Target, UPF0102 protein BVG79_00261 from Rhodobacterales: MTNGLRNTLQGAAAEDAVLRHYQALGANLLHRRWRGAGAEIDLILQHADLTLFVEVKSAPTFDRAAFALSPAQAQRIIRAADSYMAGRLQPTRLDLALVDGQGHVRVIENAFFI

Starting antibody Fv: VH: EVQLVESGGGLVKPGGSLKLSCTASGFIVRLHDMSWVRQTPEKRLEWVAFIRNYGGATYYPDTVKGRFTISRDNAENTLYLQMSSLKSEDTAIYYCARRDESGLKYWGLGTTLTVSS VL: DIQMTQSPSSLSASLGGRVTITCKASQDIDKYLAWYQHKPGKGPRLLIHYTSTLQPGIPSRFSGSGSGRDYSFSISNLEPEDVATYYCLQSDNYYSFGAGTKLELK

Co-folded model of the target and the binder:
Amino acid sequence: MTNGLRNTLQGAAAEDAVLRHYQALGANLLHRRWRGAGAEIDLILQHADLTLFVEVKSAPTFDRAAFALSPAQAQRIIRAADSYMAGRLQPTRLDLALVDGQGHVRVIENAFFI
Amino acid sequence: EVQLVESGGGLVKPGGSLKLSCTASGFIVRLHDMSWVRQTPEKRLEWVAFIRNYGGATYYPDTVKGRFTISRDNAENTLYLQMSSLKSEDTAIYYCARRDESGLKYWGLGTTLTVSS
Amino acid sequence: DIQMTQSPSSLSASLGGRVTITCKASQDIDKYLAWYQHKPGKGPRLLIHYTSTLQPGIPSRFSGSGSGRDYSFSISNLEPEDVATYYCLQSDNYYSFGAGTKLELK
């Protein structure tokens, strides 16, 4: 079994866990794995008038999951989110969702400000 | 408490340039979407610039695109509007505003730009 | 670019009365519309966002409604502090303000 296939299946499960987390808070899914401006956004959600862009990272621990987001990837996700919104000036937020080895979810809101 | 204080307005001849400043207190400018809005002598409100908190993407209406640049300075906690190729139609009171989840909620008192020969 | 047609341009009304201001968008703006109050020497004040949601501290005598392209704003039980100019603002595609409505008391 290749690491690439195993990582793909684990990534989808992590995304499902994160989606359920946000849905329990009242958010609705708009898009999954949306592509634009040369990048992919894992989840795009709507909560009232707020549009949420969520990057999902998983690892055995939350600390390791948080470390997996590189500055270069963060910049690409920011550009993709801007492309998705185009000229729409509604409220937006970029979140980092972390999934540990037990499937627990922790969200860092507004995580893309550096 | 959130406060926004605009400055840098004045009298400028057509074709000139001017940089407006908006100094913020009670919050960190980089963490919020920010905007410049002007009130013309005819009492119209016109949006002129917007900057996203994340990534700093900027947006402008066609009337000022290419002439105005919104920017911010984290060290000074200050929002800027650099204006060039000024026209008489740019005469206005210029406000900076912070957007929250409900819209452009926090505003300064404005600074006046007059473009006249 | 979304054009906002605000009506009327001015109103004169009595204390305790009721006024209604409308904004029509040139296209569907999906309820992304706000109402502002503006008095001389001050910054604009946000009253209502997302068509009908009052800001904290804004009295319930202010109200908003609408959908699609057609939006309304009303003030009931008019008070002297309501003398101002009122603007709609759409945020669905960039920002566009209505031309404003100047409210005066008789």

Residues are numbered sequentially along each chain. Binder residues are marked VH or VL, and unmarked ones belong to the target. All structures and effects described here are computed predictions, plausible but not verified by measurement.

The site centred on the target loop from Ala86 to Pro91, whose Leu89 lay among VH Trp47, VH Phe50, VH Tyr59 and VL Tyr95. On one side, VH reached helix residues Ile78 and Asp82, strand residue Leu94 and the C-terminal Phe113 and Ile114. On the other, VL met Asp49 in a separate loop. The starting Fv served as the first working design.

After VH Tyr54→Leu in CDR-H2, the binder showed a large loss in predicted affinity relative to the working design. The tyrosine had rested against the hydrophobic side chains of Ile78, Leu94 and Phe113. The leucine could not be placed reliably, so the idea that this design depended on the larger ring remained an inference. The edit was dropped.

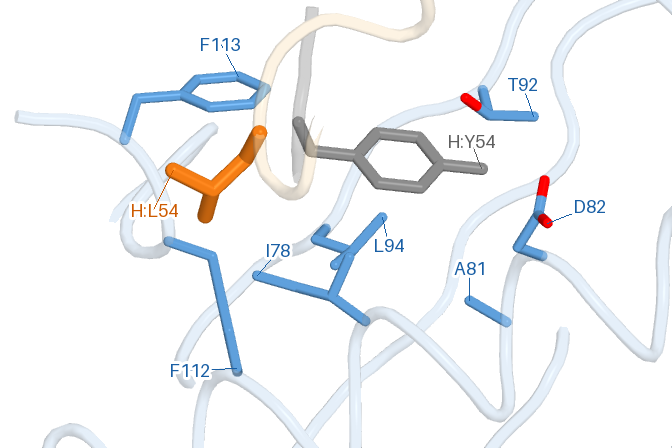
VH Tyr54→Leu near target Ile78, Leu94 and Phe113, with the old side chain gray, the new one orange and target residues blue. Each close-up shows one of several predicted models, with close polar atoms joined by dashes; the description keeps to bonds found in a majority of the models.

Carrying VH Ala57→Lys in CDR-H2, the binder was predicted to attach about as firmly as before. Both side chains touched Asp82, but the lysine formed no salt bridge despite its complementary charge. VL Tyr94 gained contact with Leu89, while VH Arg52 lost its hydrogen bond to the Gln90 backbone. Alanine stayed.

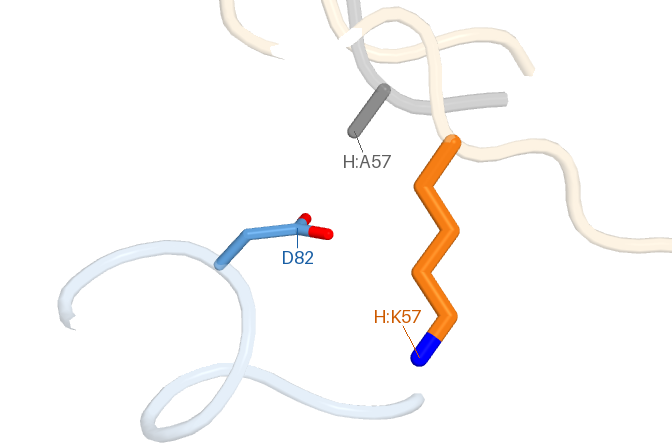
VH Ala57→Lys beside target Asp82.

Owing to VL Tyr32→Phe in CDR-L1, the modelled complex strengthened. The ring lay against Asp49 and Gln90 with or without its hydroxyl. Elsewhere, VL Tyr50 gained a hydrogen bond to Gln46, and VH Arg52 lost its bond to the Gln90 backbone. The hydroxyl appeared dispensable, though this exchange did not clearly explain the gain. This became the working design.

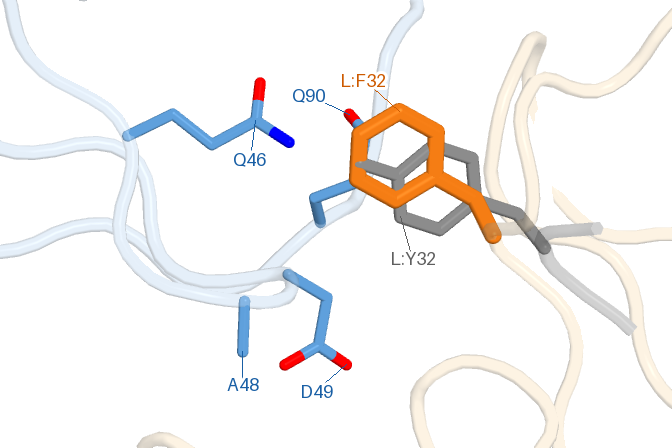
VL Tyr32→Phe with target Gln46, Ala48, Asp49 and Gln90.

Predicted affinity following VH Arg52→Pro in CDR-H2 turned out far lower. Arginine had formed a salt bridge with Asp82 and a hydrogen bond to the Arg88 backbone, whereas proline, short and unable to donate hydrogen bonds, made no lasting contact. VH Tyr54 also lost Phe113, and VH Tyr59 lost Ala86. New bonds from VH Tyr59 to Asp82 and VL Ser91 to Gln90 apparently could not compensate, and arginine was retained.

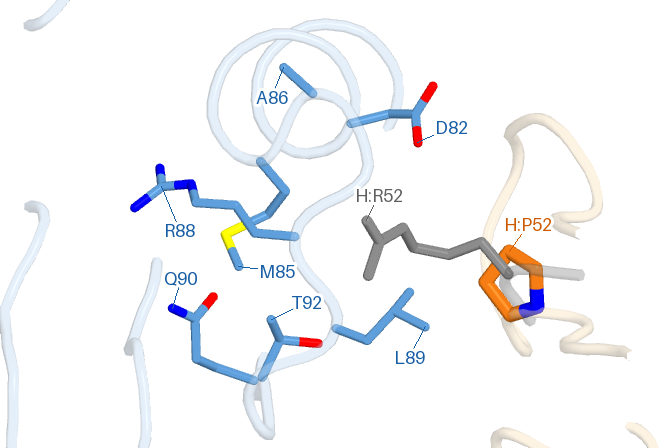
VH Arg52→Pro with target Asp82, Ala86, Arg88 and Gln90.

After VH Leu31→Ile in CDR-H1, computed affinity was level with that of the working design. Either isomer leaned on Phe113, suggesting that this hydrophobic contact tolerated a change in branching. The bond from VL Tyr50 to Gln46 disappeared at no evident cost. The edit was not kept.

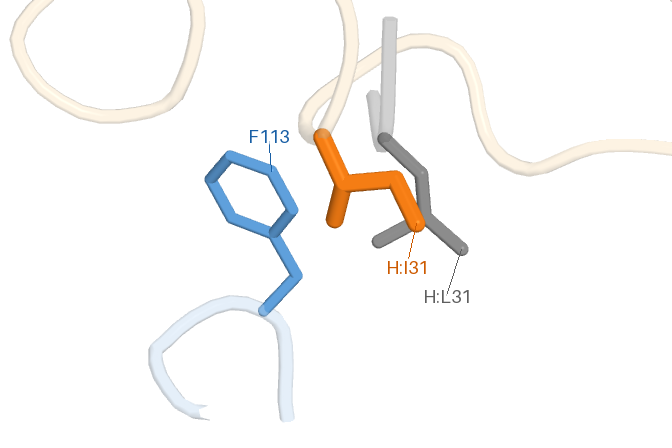
VH Leu31→Ile beside target Phe113.

Carrying VH Tyr59→Phe in CDR-H2, the binder was expected to attach much less firmly. Phenylalanine still touched Ala86 and Gly87 and also reached Leu89, but the hydrogen bond to the Ala86 backbone was gone. That bond probably helped secure the target loop, since neither the added ring contact nor a bond gained between VH Arg30 and the Ile114 backbone made up for it. Tyrosine stayed.

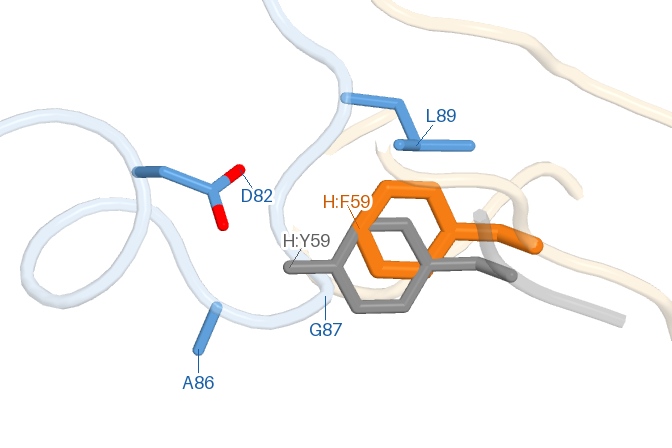
VH Tyr59→Phe with target Asp82, Ala86, Gly87 and Leu89.

With VH Asp100→Lys in CDR-H3, the predicted complex grew stronger. Aspartate had only grazed Pro91, and lysine had no consistent target partner, but contacts shifted around it. VH Ser102 settled against Asp49, hydrogen bonding through both backbone and side chain. VH Arg99 lost its bonds to the Leu89 and Gln90 backbones, and VH Glu101 left Leu50. The benefit seemed indirect, perhaps because a less acidic loop could approach Asp49 more easily. The edit joined the working design.

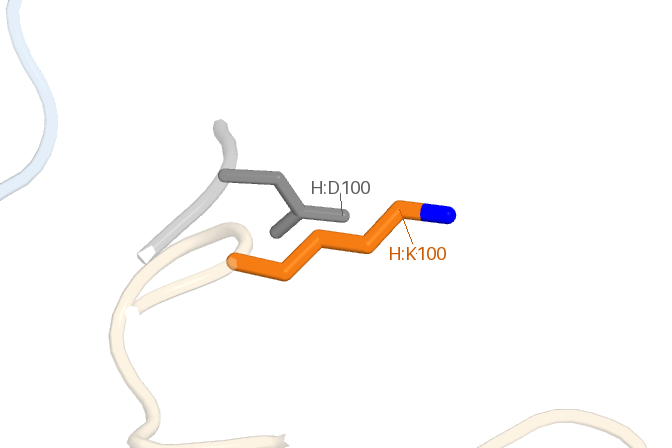
VH Asp100→Lys, with no target residue near enough to be drawn.

Computed affinity following VH Phe50→Tyr in CDR-H2 was essentially unchanged. Both rings sat against Leu89, and the added hydroxyl found no target partner. VH Arg52 gained a bond to the Ala86 backbone, while Leu89 lost its contact with VH Tyr59 and its backbone bond with VL Tyr95. The shared ring seemed to be what mattered, and phenylalanine was retained.

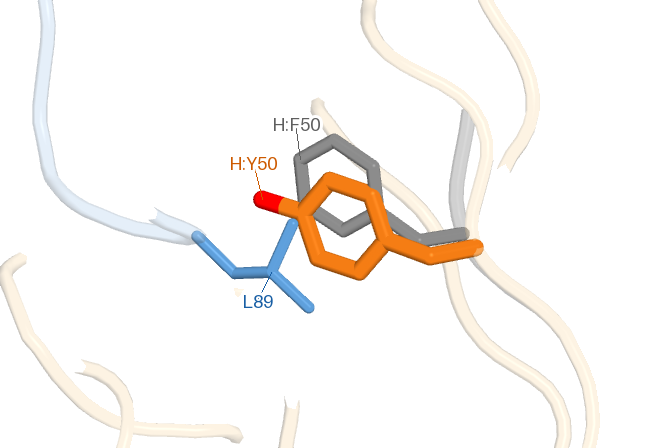
VH Phe50→Tyr beside target Leu89.

After VH Ser102→Asn in CDR-H3, the binder showed a loss in predicted affinity. Asparagine stayed against Asp49 and kept the backbone bond, but lacked serine's side-chain bond to Asp49 and its contact with Pro91. VL Tyr50 also lost Ala48, although VH Tyr54 gained packing and a hydrogen bond with Thr92. The compact hydroxyl probably suited the carboxylate better than the longer amide did. The edit was discarded.

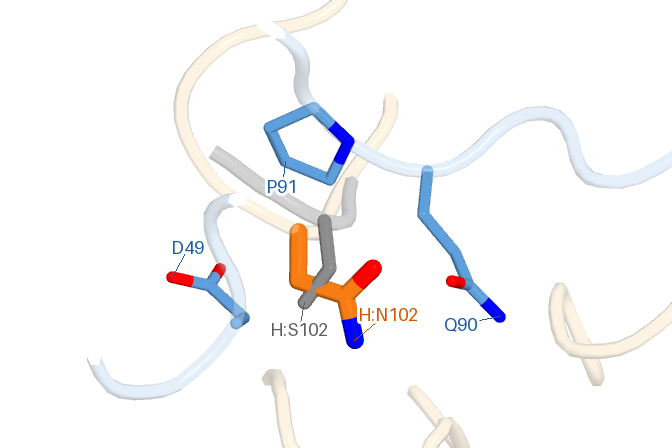
VH Ser102→Asn with target Asp49, Gln90 and Pro91.

Carrying VL Asp92→Tyr in CDR-L3, the modelled binder held the target with about equal firmness. Aspartate had hydrogen bonded to Gln90 through its side chain, and tyrosine did so through its backbone. One bond may have stood in for the other, with the ring adding no packing. The working design kept aspartate.

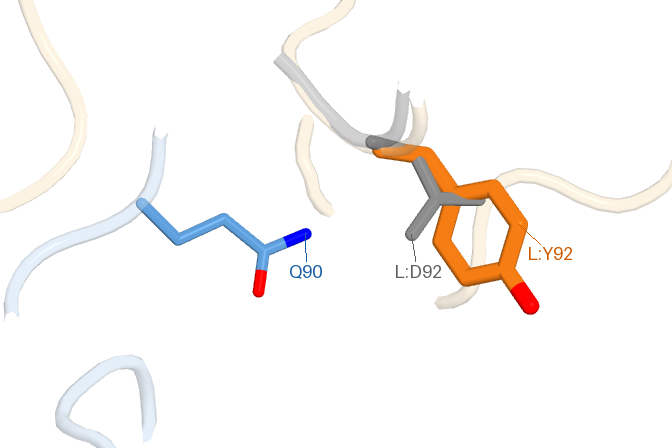
VL Asp92→Tyr beside target Gln90.

With VL Asn93→Ala in CDR-L3, the complex was predicted to remain about as stable as before. Both residues merely brushed Gly87, so the amide apparently contributed little at the interface. VH Tyr54 lost contact with Ile78 without a clear penalty. The edit was not carried forward.

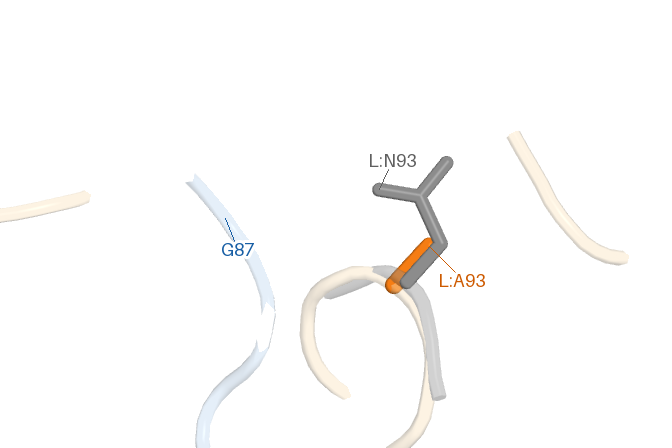
VL Asn93→Ala beside target Gly87.

Predicted affinity following VH Asn53→Arg in CDR-H2 turned out higher. Asparagine had made no persistent contact. Arginine hydrogen bonded to the Thr92 backbone and to Asn110, and lay against Phe113, with nothing lost elsewhere. Its length and its hydrogen-donating tip likely let it engage a surface beyond the reach of asparagine. This became the working design.

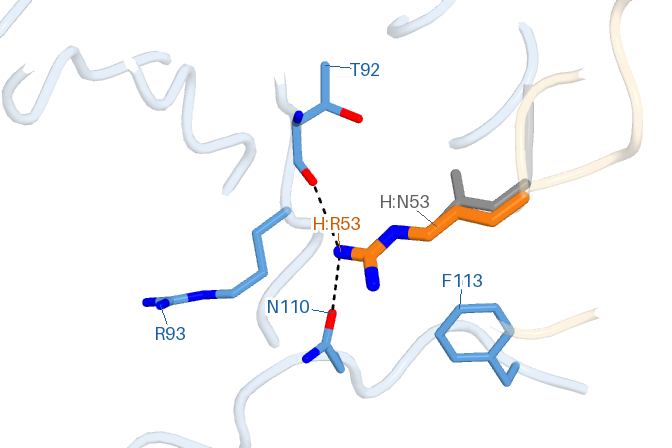
VH Asn53→Arg with target Thr92, Arg93, Asn110 and Phe113.

After VH Arg99→Thr in CDR-H3, computed affinity fell below that of the working design. Both residues touched Pro91, so the local contact did not explain the loss. Farther away, VH Tyr59 lost its packing and backbone bond with Ala86. That may have outweighed new contacts from VL Phe32 and VL Tyr50 to Gln46 and from VL His49 to Asp49. Arginine stayed.

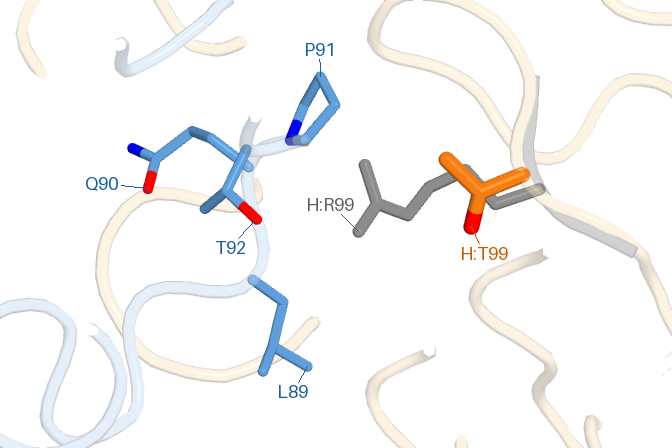
VH Arg99→Thr with target Leu89, Gln90, Pro91 and Thr92.

Carrying VL Ser91→Arg in CDR-L3, the binder was predicted to attach far less firmly. Serine had skimmed Arg88, Leu89 and Gln90, and arginine made only glancing contact with Leu89 and Gln90. Around it, VL Asp92 lost its bond to Gln90, VH Ser102 lost Pro91 and VL Tyr50 lost Ala48. The bulky, charged side chain seemed to disturb its neighbours while offering little itself. The edit was dropped.

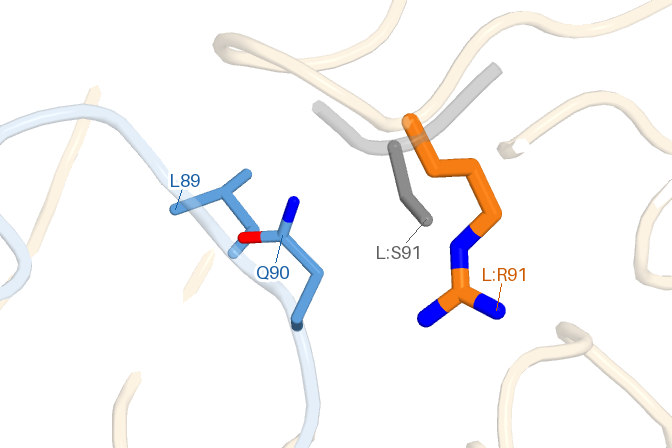
VL Ser91→Arg with target Leu89 and Gln90.

With VH Glu101→Lys in CDR-H3, the modelled complex held much as before. Either side chain sat at the fringe of Asp49 and Pro91, and no other contacts changed. Reversing the charge produced no salt bridge to Asp49, probably because this position was too peripheral. Glutamate was retained.

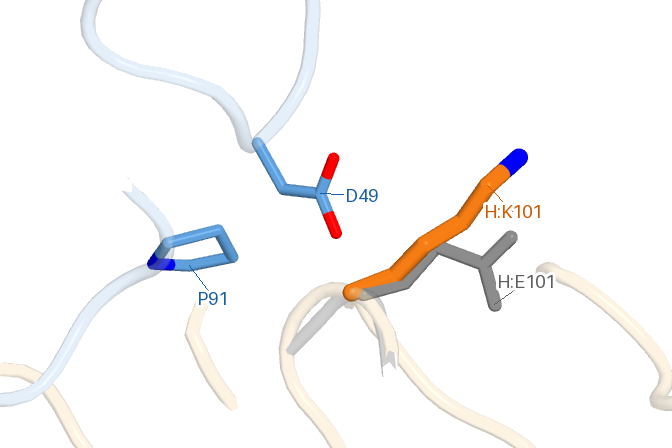
VH Glu101→Lys with target Asp49 and Pro91.

Predicted affinity following VH Tyr54→Leu, now made in the updated working design, turned out about the same. Here tyrosine had contacted Ile78, Arg93, Leu94, Phe112 and Phe113, and hydrogen bonded to Asn110 and the Leu94 backbone. Leucine kept only Ile78, and VH Arg53 lost its bond to Asn110. Meanwhile, VH Arg52 gained packing against Asp82 and Met85 and traded its backbone bond with Gln90 for one with Ala86.

That adjustment, or the presence of VH Arg53, may have cushioned an edit that had been so costly in the starting Fv, but the contacts did not fully account for the difference. Tyrosine stayed.

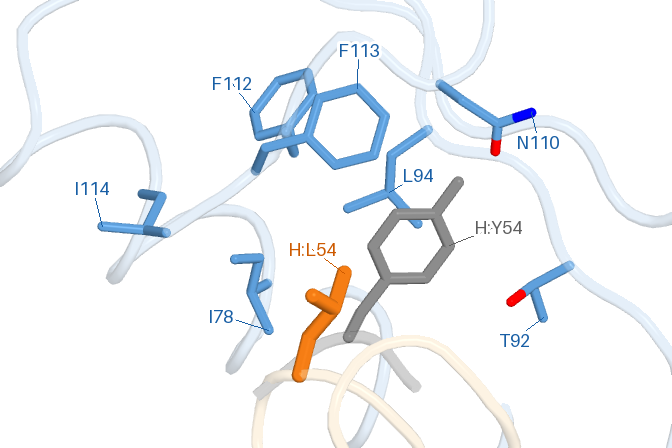
VH Tyr54→Leu with target Ile78, Leu94, Asn110, Phe112 and Phe113.

After VH Glu101→Asp in CDR-H3, the binder roughly matched the working design in computed affinity. The shorter acid remained as marginal to Asp49 and Pro91 as glutamate had been. A backbone bond appeared between VL Ser91 and Leu89 without a clear benefit. Neither length nor charge seemed to matter much here, and the edit was not kept.

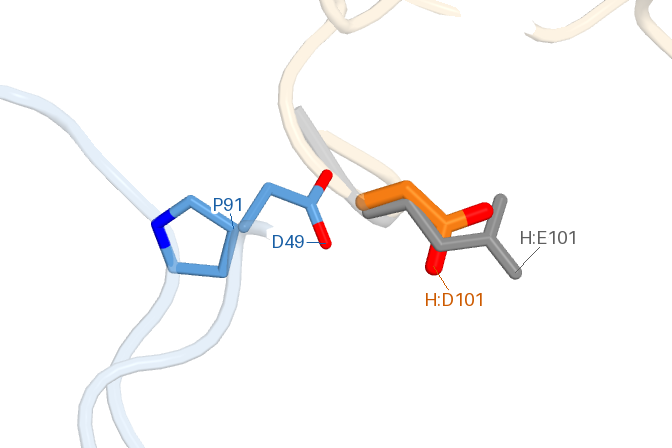
VH Glu101→Asp with target Asp49 and Pro91.

Carrying VH Arg52→Leu in CDR-H2, the binder was expected to hold the target much less firmly. Leucine scarcely reached Asp82, giving up the salt bridge and the bonds to the Arg88 and Gln90 backbones. VH Tyr59 lost Ala86 and VH Arg99 lost Pro91, although VH Arg99 and VL Ser91 gained bonds to the Leu89 backbone. The similar result with proline pointed to the loss of arginine's charge and reach as the common cause. The edit was discarded.

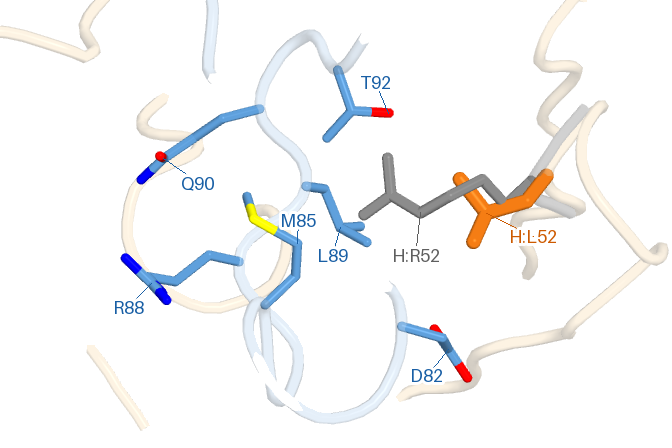
VH Arg52→Leu with target Asp82, Met85, Arg88 and Gln90.

The best design overall combined VL Tyr32→Phe, VH Asp100→Lys and VH Asn53→Arg. It was predicted to bind far better than the starting Fv, and its interface was modelled with confidence.

Final design: VH: EVQLVESGGGLVKPGGSLKLSCTASGFIVRLHDMSWVRQTPEKRLEWVAFIRRYGGATYYPDTVKGRFTISRDNAENTLYLQMSSLKSEDTAIYYCARRKESGLKYWGLGTTLTVSS VL: DIQMTQSPSSLSASLGGRVTITCKASQDIDKFLAWYQHKPGKGPRLLIHYTSTLQPGIPSRFSGSGSGRDYSFSISNLEPEDVATYYCLQSDNYYSFGAGTKLELK

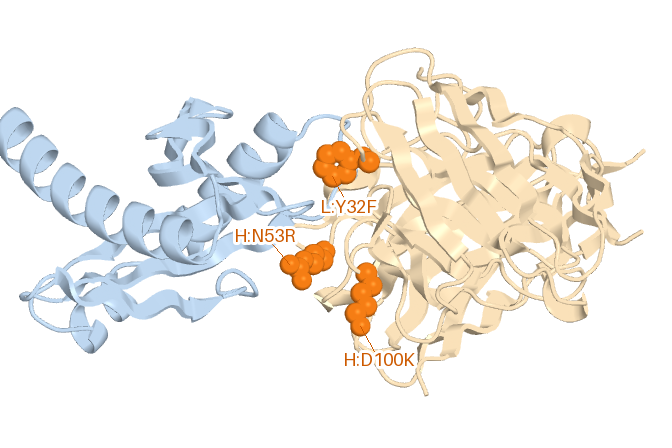
The whole final complex, with the target pale blue, the binder pale orange and the side chains that differ from the start as orange spheres.

Against this target, the predictions favored a binder that surrounded Leu89 with aromatic rings and hydrogen bonded to the backbone of its loop. The clearest requirements were a long, positive donor at VH Arg52, linking Asp82 to that backbone, and a hydroxyl-bearing ring at VH Tyr59 for Ala86. VH Arg53 extended the interface to Thr92, Asn110 and Phe113. Beside it, VH Tyr54 covered the hydrophobic patch and was the safer choice, as leucine was tolerated only in the later design.

Near Asp49, the predictions favored a plain ring at VL Phe32 and a small hydroxyl at VH Ser102, with VH Lys100 and VH Arg99 apparently helping indirectly. The edits tried at VH positions 31, 50, 57 and 101 and VL positions 92 and 93 made little difference. The predictions argued against a nonpolar replacement for VH Arg52, removing the hydroxyl of VH Tyr59, shortening VH Arg99 to threonine, an amide in place of VH Ser102, and a bulky, charged residue in place of VL Ser91.